Engineer: The site mixes greasy side chains with charged ones, on strands bordered by helices and loops. A binder has to cover the nonpolar patches without leaving charges stranded away from water. How does a nanobody manage that on this GIY-YIG nuclease family protein from Undibacterium?

The target sequence, possibly a single domain, is: MDRLRKSQLKFAYKMALPPHGLYVIRNLATGACYVDISTNTTSMLNRHRFELVRGNHRCKAMQQDWKQYGDAGFVMEVLQPLEERAEPDFDYAAALAEMLKQWRENNPALVEKLYNS

The starting nanobody is: QVQLQESGGGLVQAGGSLRLSCAASGSITSKSSYTWYRQAPGKQREWVATMTVAGRLLYASSVEGRFTLSRDNAKNTVYLQMNSLKPEDTAVYYCNLWNVYNEYWGQGTQVTVSS

Co-folded model of the target and the binder:
């Protein structure tokens, strides 16, 4: 499969995924996490990685750990996608906020060691 | 609740093999991430290998090519096949399970590699 066709298939696959959801950046060495919601999780994770690589991420604790453990020490992934809705004015922001609230209530030990508490 | 039980540790000569098992019981979801850590006496706990929520297999550079993760979904068990073992692999190995809702730890299993 040539590069252009592979790139086109990868783009089509990404366009089929729900953009909204709950995502994580997890430090495998320490177990510390950065957990948040986004209306475009792929784009948000790319932005986090870009900022960490450049050394200017707003979360200083996570930036410091990135410097010590490197890219290989972290995993970035979607934890829970939010399904697309047919309703024209569905409140995705409210649904995402509820999703994050539920995650925090279910994970009190992880909340205590979040980068973004 | 989820409970994790590690097994398969023991004493083995350098160059030998062991297979560690992490059996999960309770309310297991298909969206679980399994991680192996190890800790040698007097050292910090070290990441060894992870099966991510998406199913990607990741390994620390010190074990890549020698250790292999696998899973038996029918038994809710993750395996760490450890080949070409070295004395430096001696440690207590811990299984960690993380799902969308919770994090769980096993009790650990001792692996000792003699020269």
């Amino acid at each position: 499969m040539d590069r252009l066709r592979k790139s086109q298939l990868k783009f089509a696959y990404k366009m089929a995924l729900p953009p909204h959801g709950l995502y994580v950046i997890r430090n495998l060495a320490t177990g510390a996490c950065y957990v948040d919601i986004s209306t475009n999780t792929t784009s948000m994770l790319n932005r986090h990685r870009f900022e960490l690589v450049r050394g200017n991420h707003r979360c200083k604790a996570m930036q410091q750990d990135w410097k010590q453990y490197g890219d290989a020490g972290f995993v970035m992934e979607v934890l829970q996608p939010l399904e697309e809705r047919a309703e024209p004015d569905f409140d995705y922001a409210a649904a995402l906020a509820e999703m994050l609230k539920q995650w925090r209530e279910n994970n009190p030990a992880l909340v205590e060691k979040l980068y973004n508490s | 609740q989820v409970q994790l039980q590690e097994s398969g540790g023991g004493l083995v000569q350098a160059g030998g093999s062991l297979r560690l098992s992490c059996a999960a019981s309770g309310s297991i979801t298909s969206k679980s991430s399994y991680t192996w850590y190890r800790q040698a006496p007097g050292k910090q706990r070290e990441w060894v290998a992870t099966m991510t929520v998406a199913g990607r297999l990741l390994y620390a550079s010190s074990v890549e090519g020698r250790f292999t993760l696998s899973r038996d979904n029918a038994k809710n068990t993750v395996y760490l096949q450890m080949n070409s073992l070295k004395p430096e692999d001696t440690a207590v190995y811990y299984c960690n399970l993380w799902n969308v809702y919770n994090e769980y730890w096993g009790q650990g299993t001792q692996v000792t590699v003699s020269s």

Analyst: Structures and changes in binding here are all computed, not measured. Numbering runs sequentially along each chain, with no antibody scheme. The starting design has no reliable placement on the target.

Engineer: The first candidate is L58G, in the binder's CDR2. What does that do?

Analyst: Leu58 has no contacts that can be assigned yet. The edit is predicted to diminish binding and is dropped. The placement stays uncertain, so contacts cannot explain why.

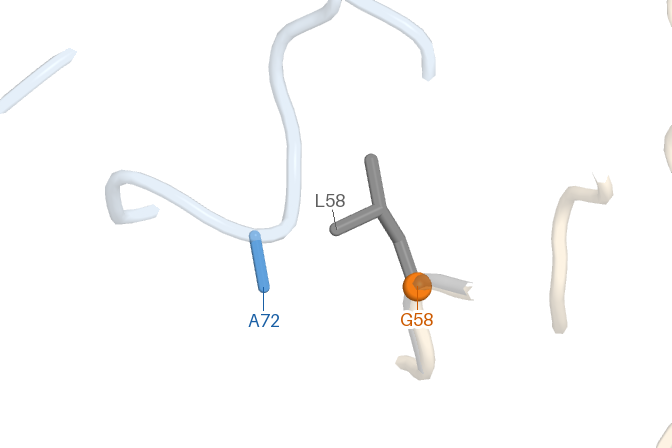
L58G near target Ala72, with the old binder laid onto the new pose and, as in all close-ups, the old side chain gray, the new one orange and target residues blue. Throughout, dashed lines are the polar contacts of just the one model drawn; a bond that most other predictions lack is treated as absent in the text.

Engineer: What about V53L, also in CDR2?

Analyst: Val53 likewise has no known partners. The modelled interaction gets stronger, and this becomes the best design so far. A credible pose appears, with Leu53 hydrogen bonding through its backbone to target Glu77 and resting against Glu77 and Leu79. A larger nonpolar side chain probably helps seat the loop on that strand.

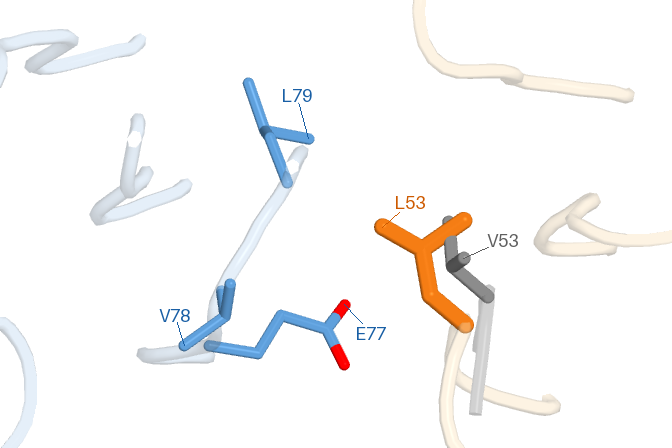
V53L with target Glu77, Val78 and Leu79.

Engineer: How does Y101F in CDR3 fare?

Analyst: Tyr101 hydrogen bonds to target Gln80, lies against Asn106 and makes a backbone hydrogen bond to Asn107. Predicted binding is essentially unchanged, so tyrosine stays. Phe101 keeps both asparagine contacts but loses the Gln80 bond, and binder Leu53 slips off target Leu79. The hydroxyl seems dispensable, perhaps because water serves Gln80 equally well.

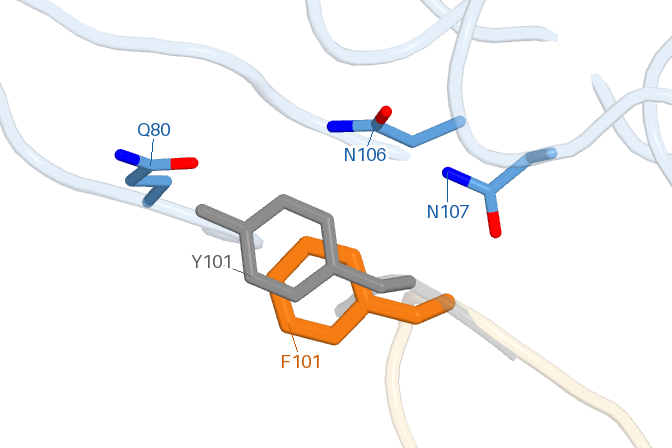
Y101F with target Gln80, Asn106 and Asn107.

Engineer: And V100P together with E103A, both in CDR3?

Analyst: The backbone of Val100 hydrogen bonds to target Trp103 and Asn107, while binder Glu103 forms a salt bridge with target Lys113. The pair is expected to hurt and is not kept. The pose becomes unreliable. Proline has no backbone NH to donate and alanine has no charge, so either edit could be responsible.

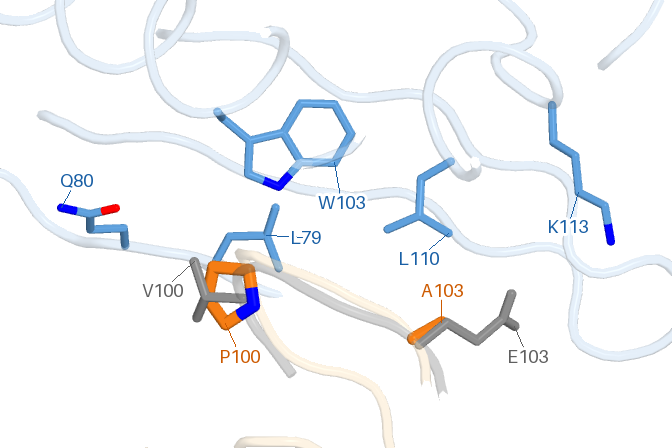
V100P and E103A with target Leu79, Gln80, Trp103, Leu110 and Lys113.

Engineer: What happens with A54G in CDR2?

Analyst: Ala54 only grazes target Glu77. The modelled interaction holds steady, and alanine remains. Gly54 gains a backbone hydrogen bond to Glu77, though the added flexibility may offset it.

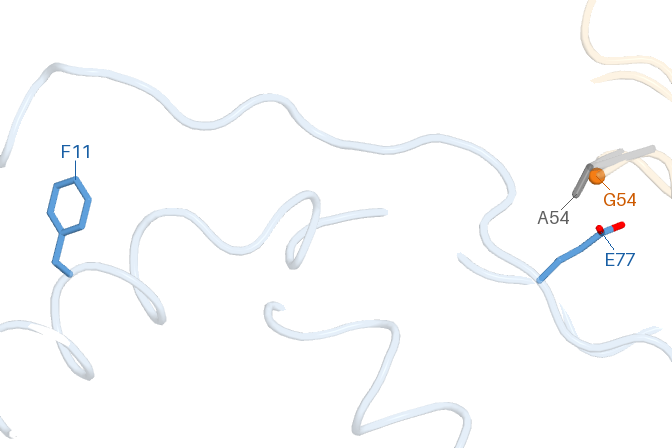
A54G with target Phe11 and Glu77.

Engineer: Does T50S, in the same loop, change anything?

Analyst: Thr50 sits against target Leu28. This candidate is predicted to diminish binding, so threonine stays. Ser50 still touches Leu28, and the contacts offer no clear explanation. The missing methyl group may matter in this particular setting.

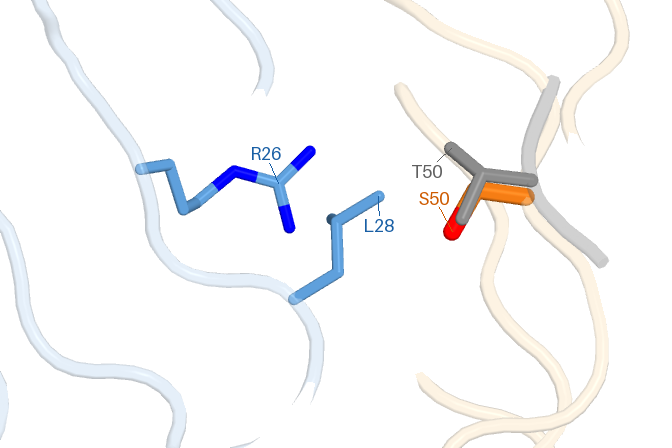
T50S with target Arg26 and Leu28.

Engineer: What if position 53 becomes aromatic, with L53F?

Analyst: Leu53 has its backbone bond to target Glu77 and leans on Glu77 and Leu79. The edit is expected to make little difference and is not adopted. Phe53 reproduces all of those contacts, which suggests room for a ring but no reward for it.

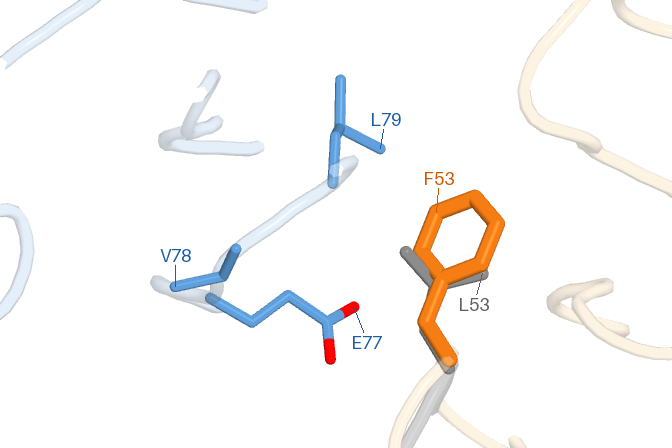
L53F with target Glu77, Val78 and Leu79.

Engineer: And T52S next door?

Analyst: Thr52 rests on target Val75. The edit is predicted to boost binding and joins V53L in the best design so far. Ser52 trades that contact for a hydrogen bond to target Glu77. Without the methyl group, the hydroxyl can probably turn more freely toward the carboxylate. The gain comes despite binder Arg56 approaching the like charge of target Arg49.

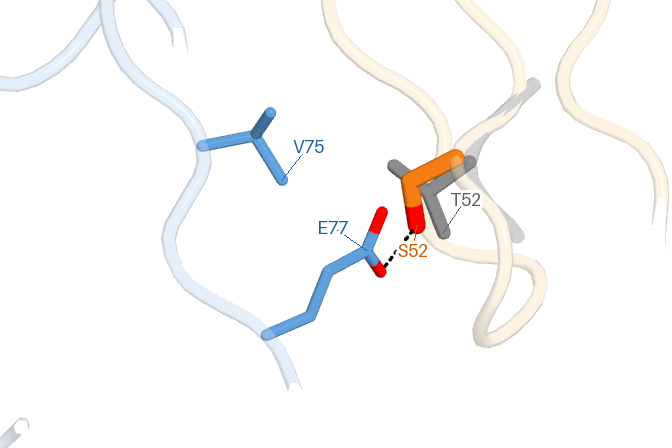
T52S with target Val75 and Glu77.

Engineer: How does L53I compare?

Analyst: Leu53 still bonds to target Glu77 and covers Glu77 and Leu79. The modelled interaction is about as strong as before, so leucine is retained. Ile53 keeps the Glu77 contacts but loses Leu79. Meanwhile binder Ser33 gains a hydrogen bond to target Arg26, and binder Arg56 moves away from target Arg49, so gains and losses may cancel.

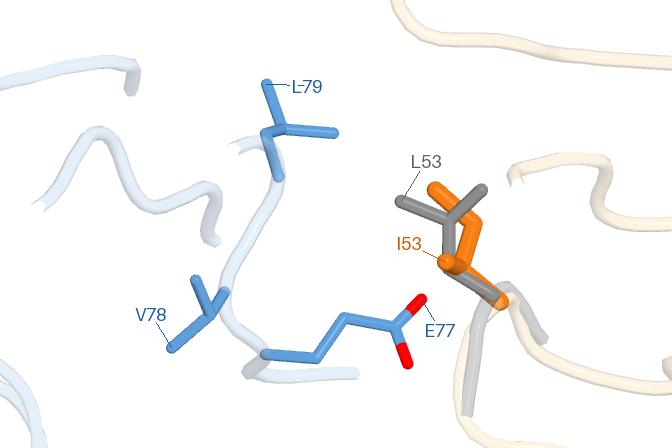
L53I with target Glu77, Val78 and Leu79.

Engineer: What does a negative charge do, with L58E?

Analyst: Leu58 now lies against target Leu28. The modelled interaction gets much weaker, and the edit is discarded. No dependable pose remains. A carboxylate is plausibly a poor neighbour for a leucine, and it could also be repelled by nearby target Asp71.

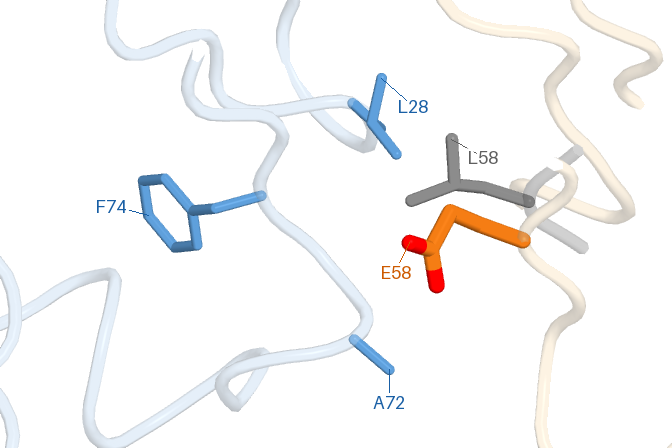
L58E with target Leu28, Ala72 and Phe74.

Engineer: What about W98F in CDR3?

Analyst: Trp98 nestles among target Val24, Arg26, Leu79 and Leu110. This is predicted to boost binding greatly, and it is carried forward. Phe98 touches the same four residues. Around it, binder Ser33 hydrogen bonds to Arg26, binder Glu103 settles against Leu110, and binder Arg56 is no longer close to target Arg49. The smaller ring probably fits this largely nonpolar patch better and lets its neighbours close in.

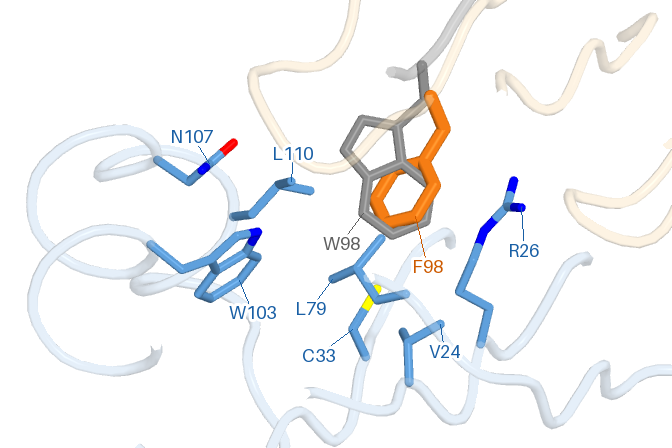
W98F with target Val24, Arg26, Cys33, Leu79, Trp103, Asn107 and Leu110.

Engineer: How does T35K in CDR1 turn out?

Analyst: Thr35 makes only glancing contact with target Arg26. The edit is expected to hurt badly, and threonine stays. The nanobody loses its defined placement. A long, positive side chain beside an arginine likely brings both crowding and repulsion.

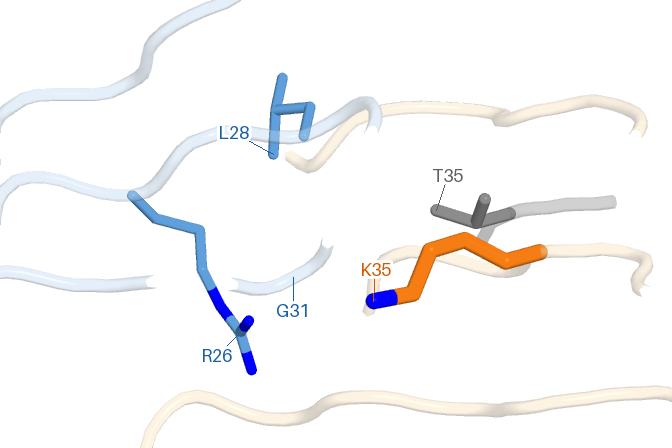
T35K with target Arg26, Leu28 and Gly31.

Engineer: Next is L58K in CDR2 with N102G in CDR3. What follows?

Analyst: At this stage Leu58 just brushes target Leu28, Ala72 and Phe74, and Asn102 is hardly in contact with target Asn107. Together the edits are expected to help, and both enter the best design so far. Lys58 lies along Leu28 and Val75 and hydrogen bonds to the backbones of Asp71 and Phe74. Gly102 makes a backbone hydrogen bond to Asn107. Lysine offers a greasy stem with an amine tip suited to carbonyl oxygens, and glycine may let CDR3 approach more closely, but their shares cannot be separated.

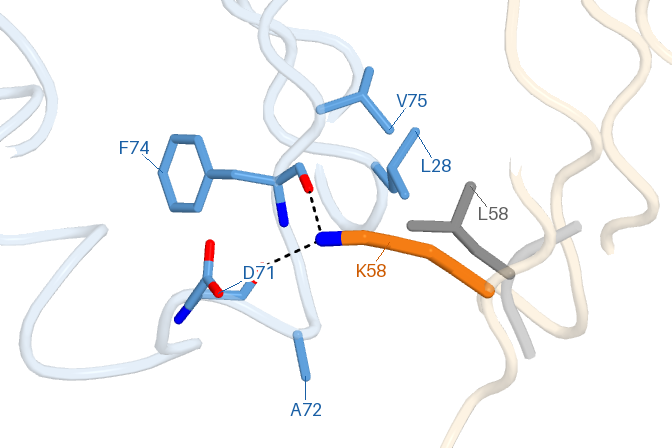
L58K with target Leu28, Asp71, Ala72, Phe74 and Val75.

Engineer: What about L53H combined with F98W?

Analyst: Leu53 holds target Glu77 and Leu79, and Phe98 contacts target Val24, Arg26, Cys33, Leu79 and Leu110. Binding is predicted to diminish sharply, so neither edit is kept. His53 hydrogen bonds to Glu77 and the backbone of Val78, but loses Leu79 and its own backbone bond. Trp98 misses Cys33. Also gone are binder Ala54's backbone bond to Glu77, binder Val100's to target Trp103, and the salt bridge from binder Glu103 to Lys113. The earlier comparison at position 98 makes tryptophan a suspect, though histidine may contribute.

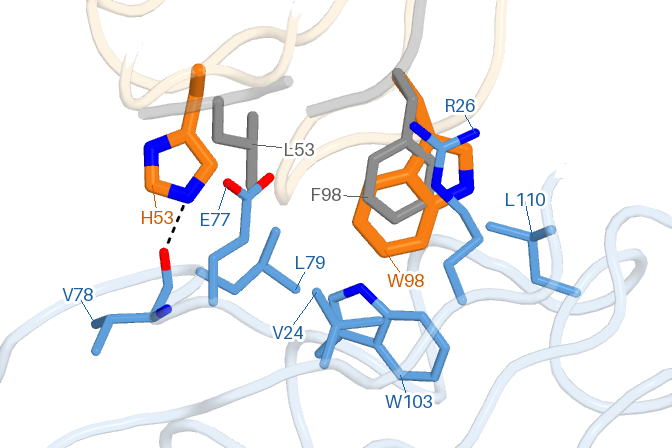
F98W and L53H with target Val24, Arg26, Glu77, Val78, Leu79, Trp103 and Leu110.

Engineer: And L53H with F98D?

Analyst: The starting contacts are the same, Leu53 on the target's Glu77 strand and Phe98 in its nonpolar patch. The modelled interaction gets far weaker, and the pair is set aside. His53 keeps leucine's contacts and adds a hydrogen bond to Glu77. Asp98 forms a salt bridge with target Arg26 but gives up the ring's packing. Binder Ala54 and Val100 pick up some contacts, yet hydrogen bonds vanish from binder Ser33 to Arg26, Tyr37 to Leu28 and Val100 to Trp103. Uncovering the patch is the likelier cause, though this pair cannot establish that.

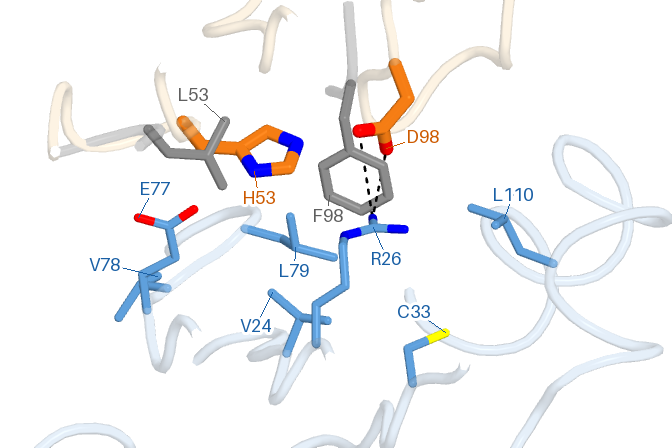
L53H and F98D with target Val24, Arg26, Cys33, Glu77, Val78, Leu79 and Leu110.

Engineer: Suppose F98D is paired with S33E in CDR1?

Analyst: Ser33 hydrogen bonds to target Arg26, and Phe98 fills the patch beside it. This candidate is expected to hurt severely and goes no further. It has no trustworthy pose. Two carboxylates may be competing for one arginine while the nonpolar surface goes uncovered.

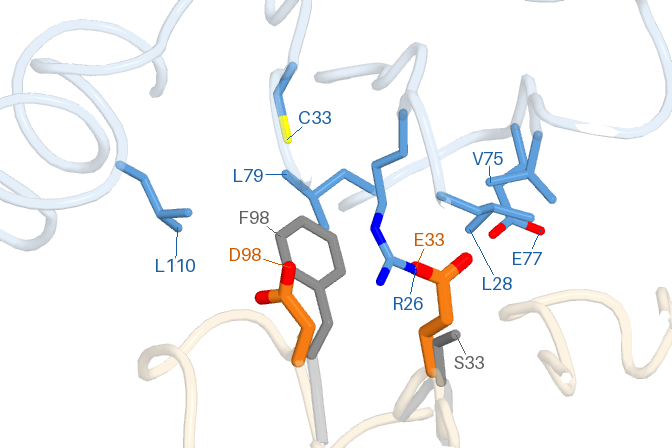
F98D and S33E, with the variant laid onto the earlier design's pose, near target Arg26, Leu28, Cys33, Val75, Glu77, Leu79 and Leu110.

Engineer: What does T50S do in the present background?

Analyst: Thr50 still contacts target Leu28. This time predicted binding hardly moves, and threonine stays. Ser50 keeps that contact. Binder Asn96 gains a hydrogen bond and binder Glu103 a salt bridge, both to target Arg26, while Lys58 loses its packing with Leu28 and Val75. These shifts may balance, and the differing outcomes suggest that the edit's effect depends on its surroundings.

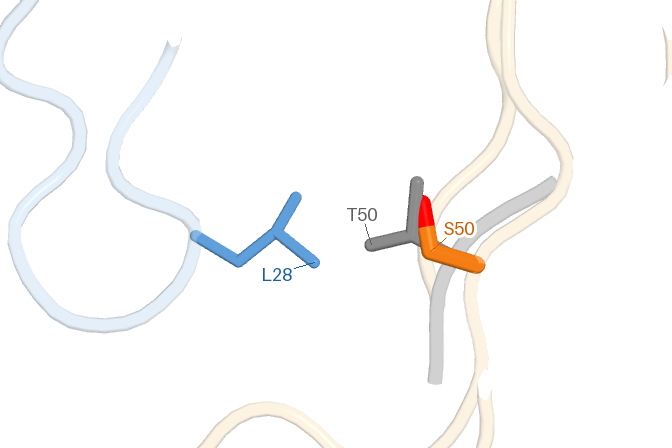
T50S with target Leu28.

Engineer: And F98E by itself?

Analyst: Phe98 touches target Val24, Arg26, Cys33, Leu79 and Leu110. The edit is predicted to diminish binding by a wide margin, so phenylalanine remains. Glu98 forms a salt bridge with Arg26, but the packing disappears, along with the hydrogen bonds from binder Ser33 to Arg26, Tyr37 to Leu28 and Val100 to Trp103. As a lone edit, it is the clearest sign that an ion pair cannot replace the ring.

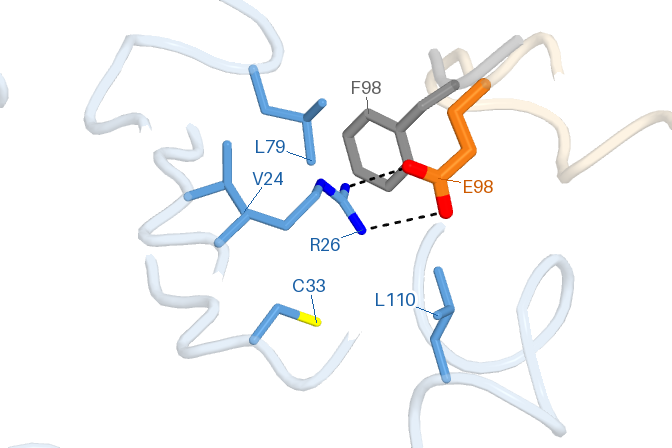
F98E with target Val24, Arg26, Cys33, Leu79 and Leu110.

Engineer: Which design comes out best overall?

Analyst: The one carrying T52S, V53L, L58K, W98F and N102G. It has a confidently modelled interface and is predicted to bind far better than the start.

Its sequence is: QVQLQESGGGLVQAGGSLRLSCAASGSITSKSSYTWYRQAPGKQREWVATMSLAGRLKYASSVEGRFTLSRDNAKNTVYLQMNSLKPEDTAVYYCNLFNVYGEYWGQGTQVTVSS

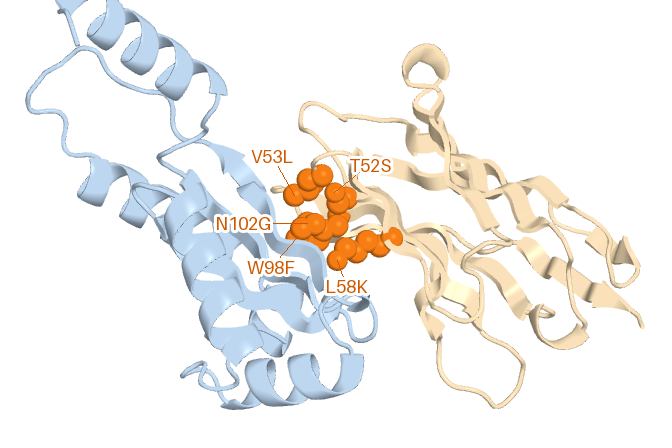
The whole final complex, with the target pale blue, the binder pale orange and side chains that differ from the start as orange spheres.

Engineer: So what does this target want from a binder?

Analyst: The predictions favor phenylalanine at binder position 98, covering target Val24, Cys33, Leu79 and Leu110 beside Arg26, which takes a hydrogen bond from binder Ser33. In CDR2 they favor a small hydroxyl at 52 and backbone bonds from 53 and 54, all directed at target Glu77. Position 53 suits a nonpolar side chain larger than valine, with leucine, isoleucine and phenylalanine about equal.

Around target Leu28, the modelled interface uses binder Tyr37, Trp47, Thr50 and Lys58, whose tip reaches the target's backbone. Lys58 is supported only in combination with Gly102. In CDR3, binder Val100 and Gly102 make backbone bonds to target Trp103 and Asn107, and binder Glu103 pairs with Lys113.

The predictions argue against tryptophan or an acid at 98, glutamate or glycine at 58, lysine at 35, and proline at 100 combined with alanine at 103. Overall they favor well-fitted nonpolar cover surrounded by hydrogen bonds, and disfavor giving up that cover for a salt bridge.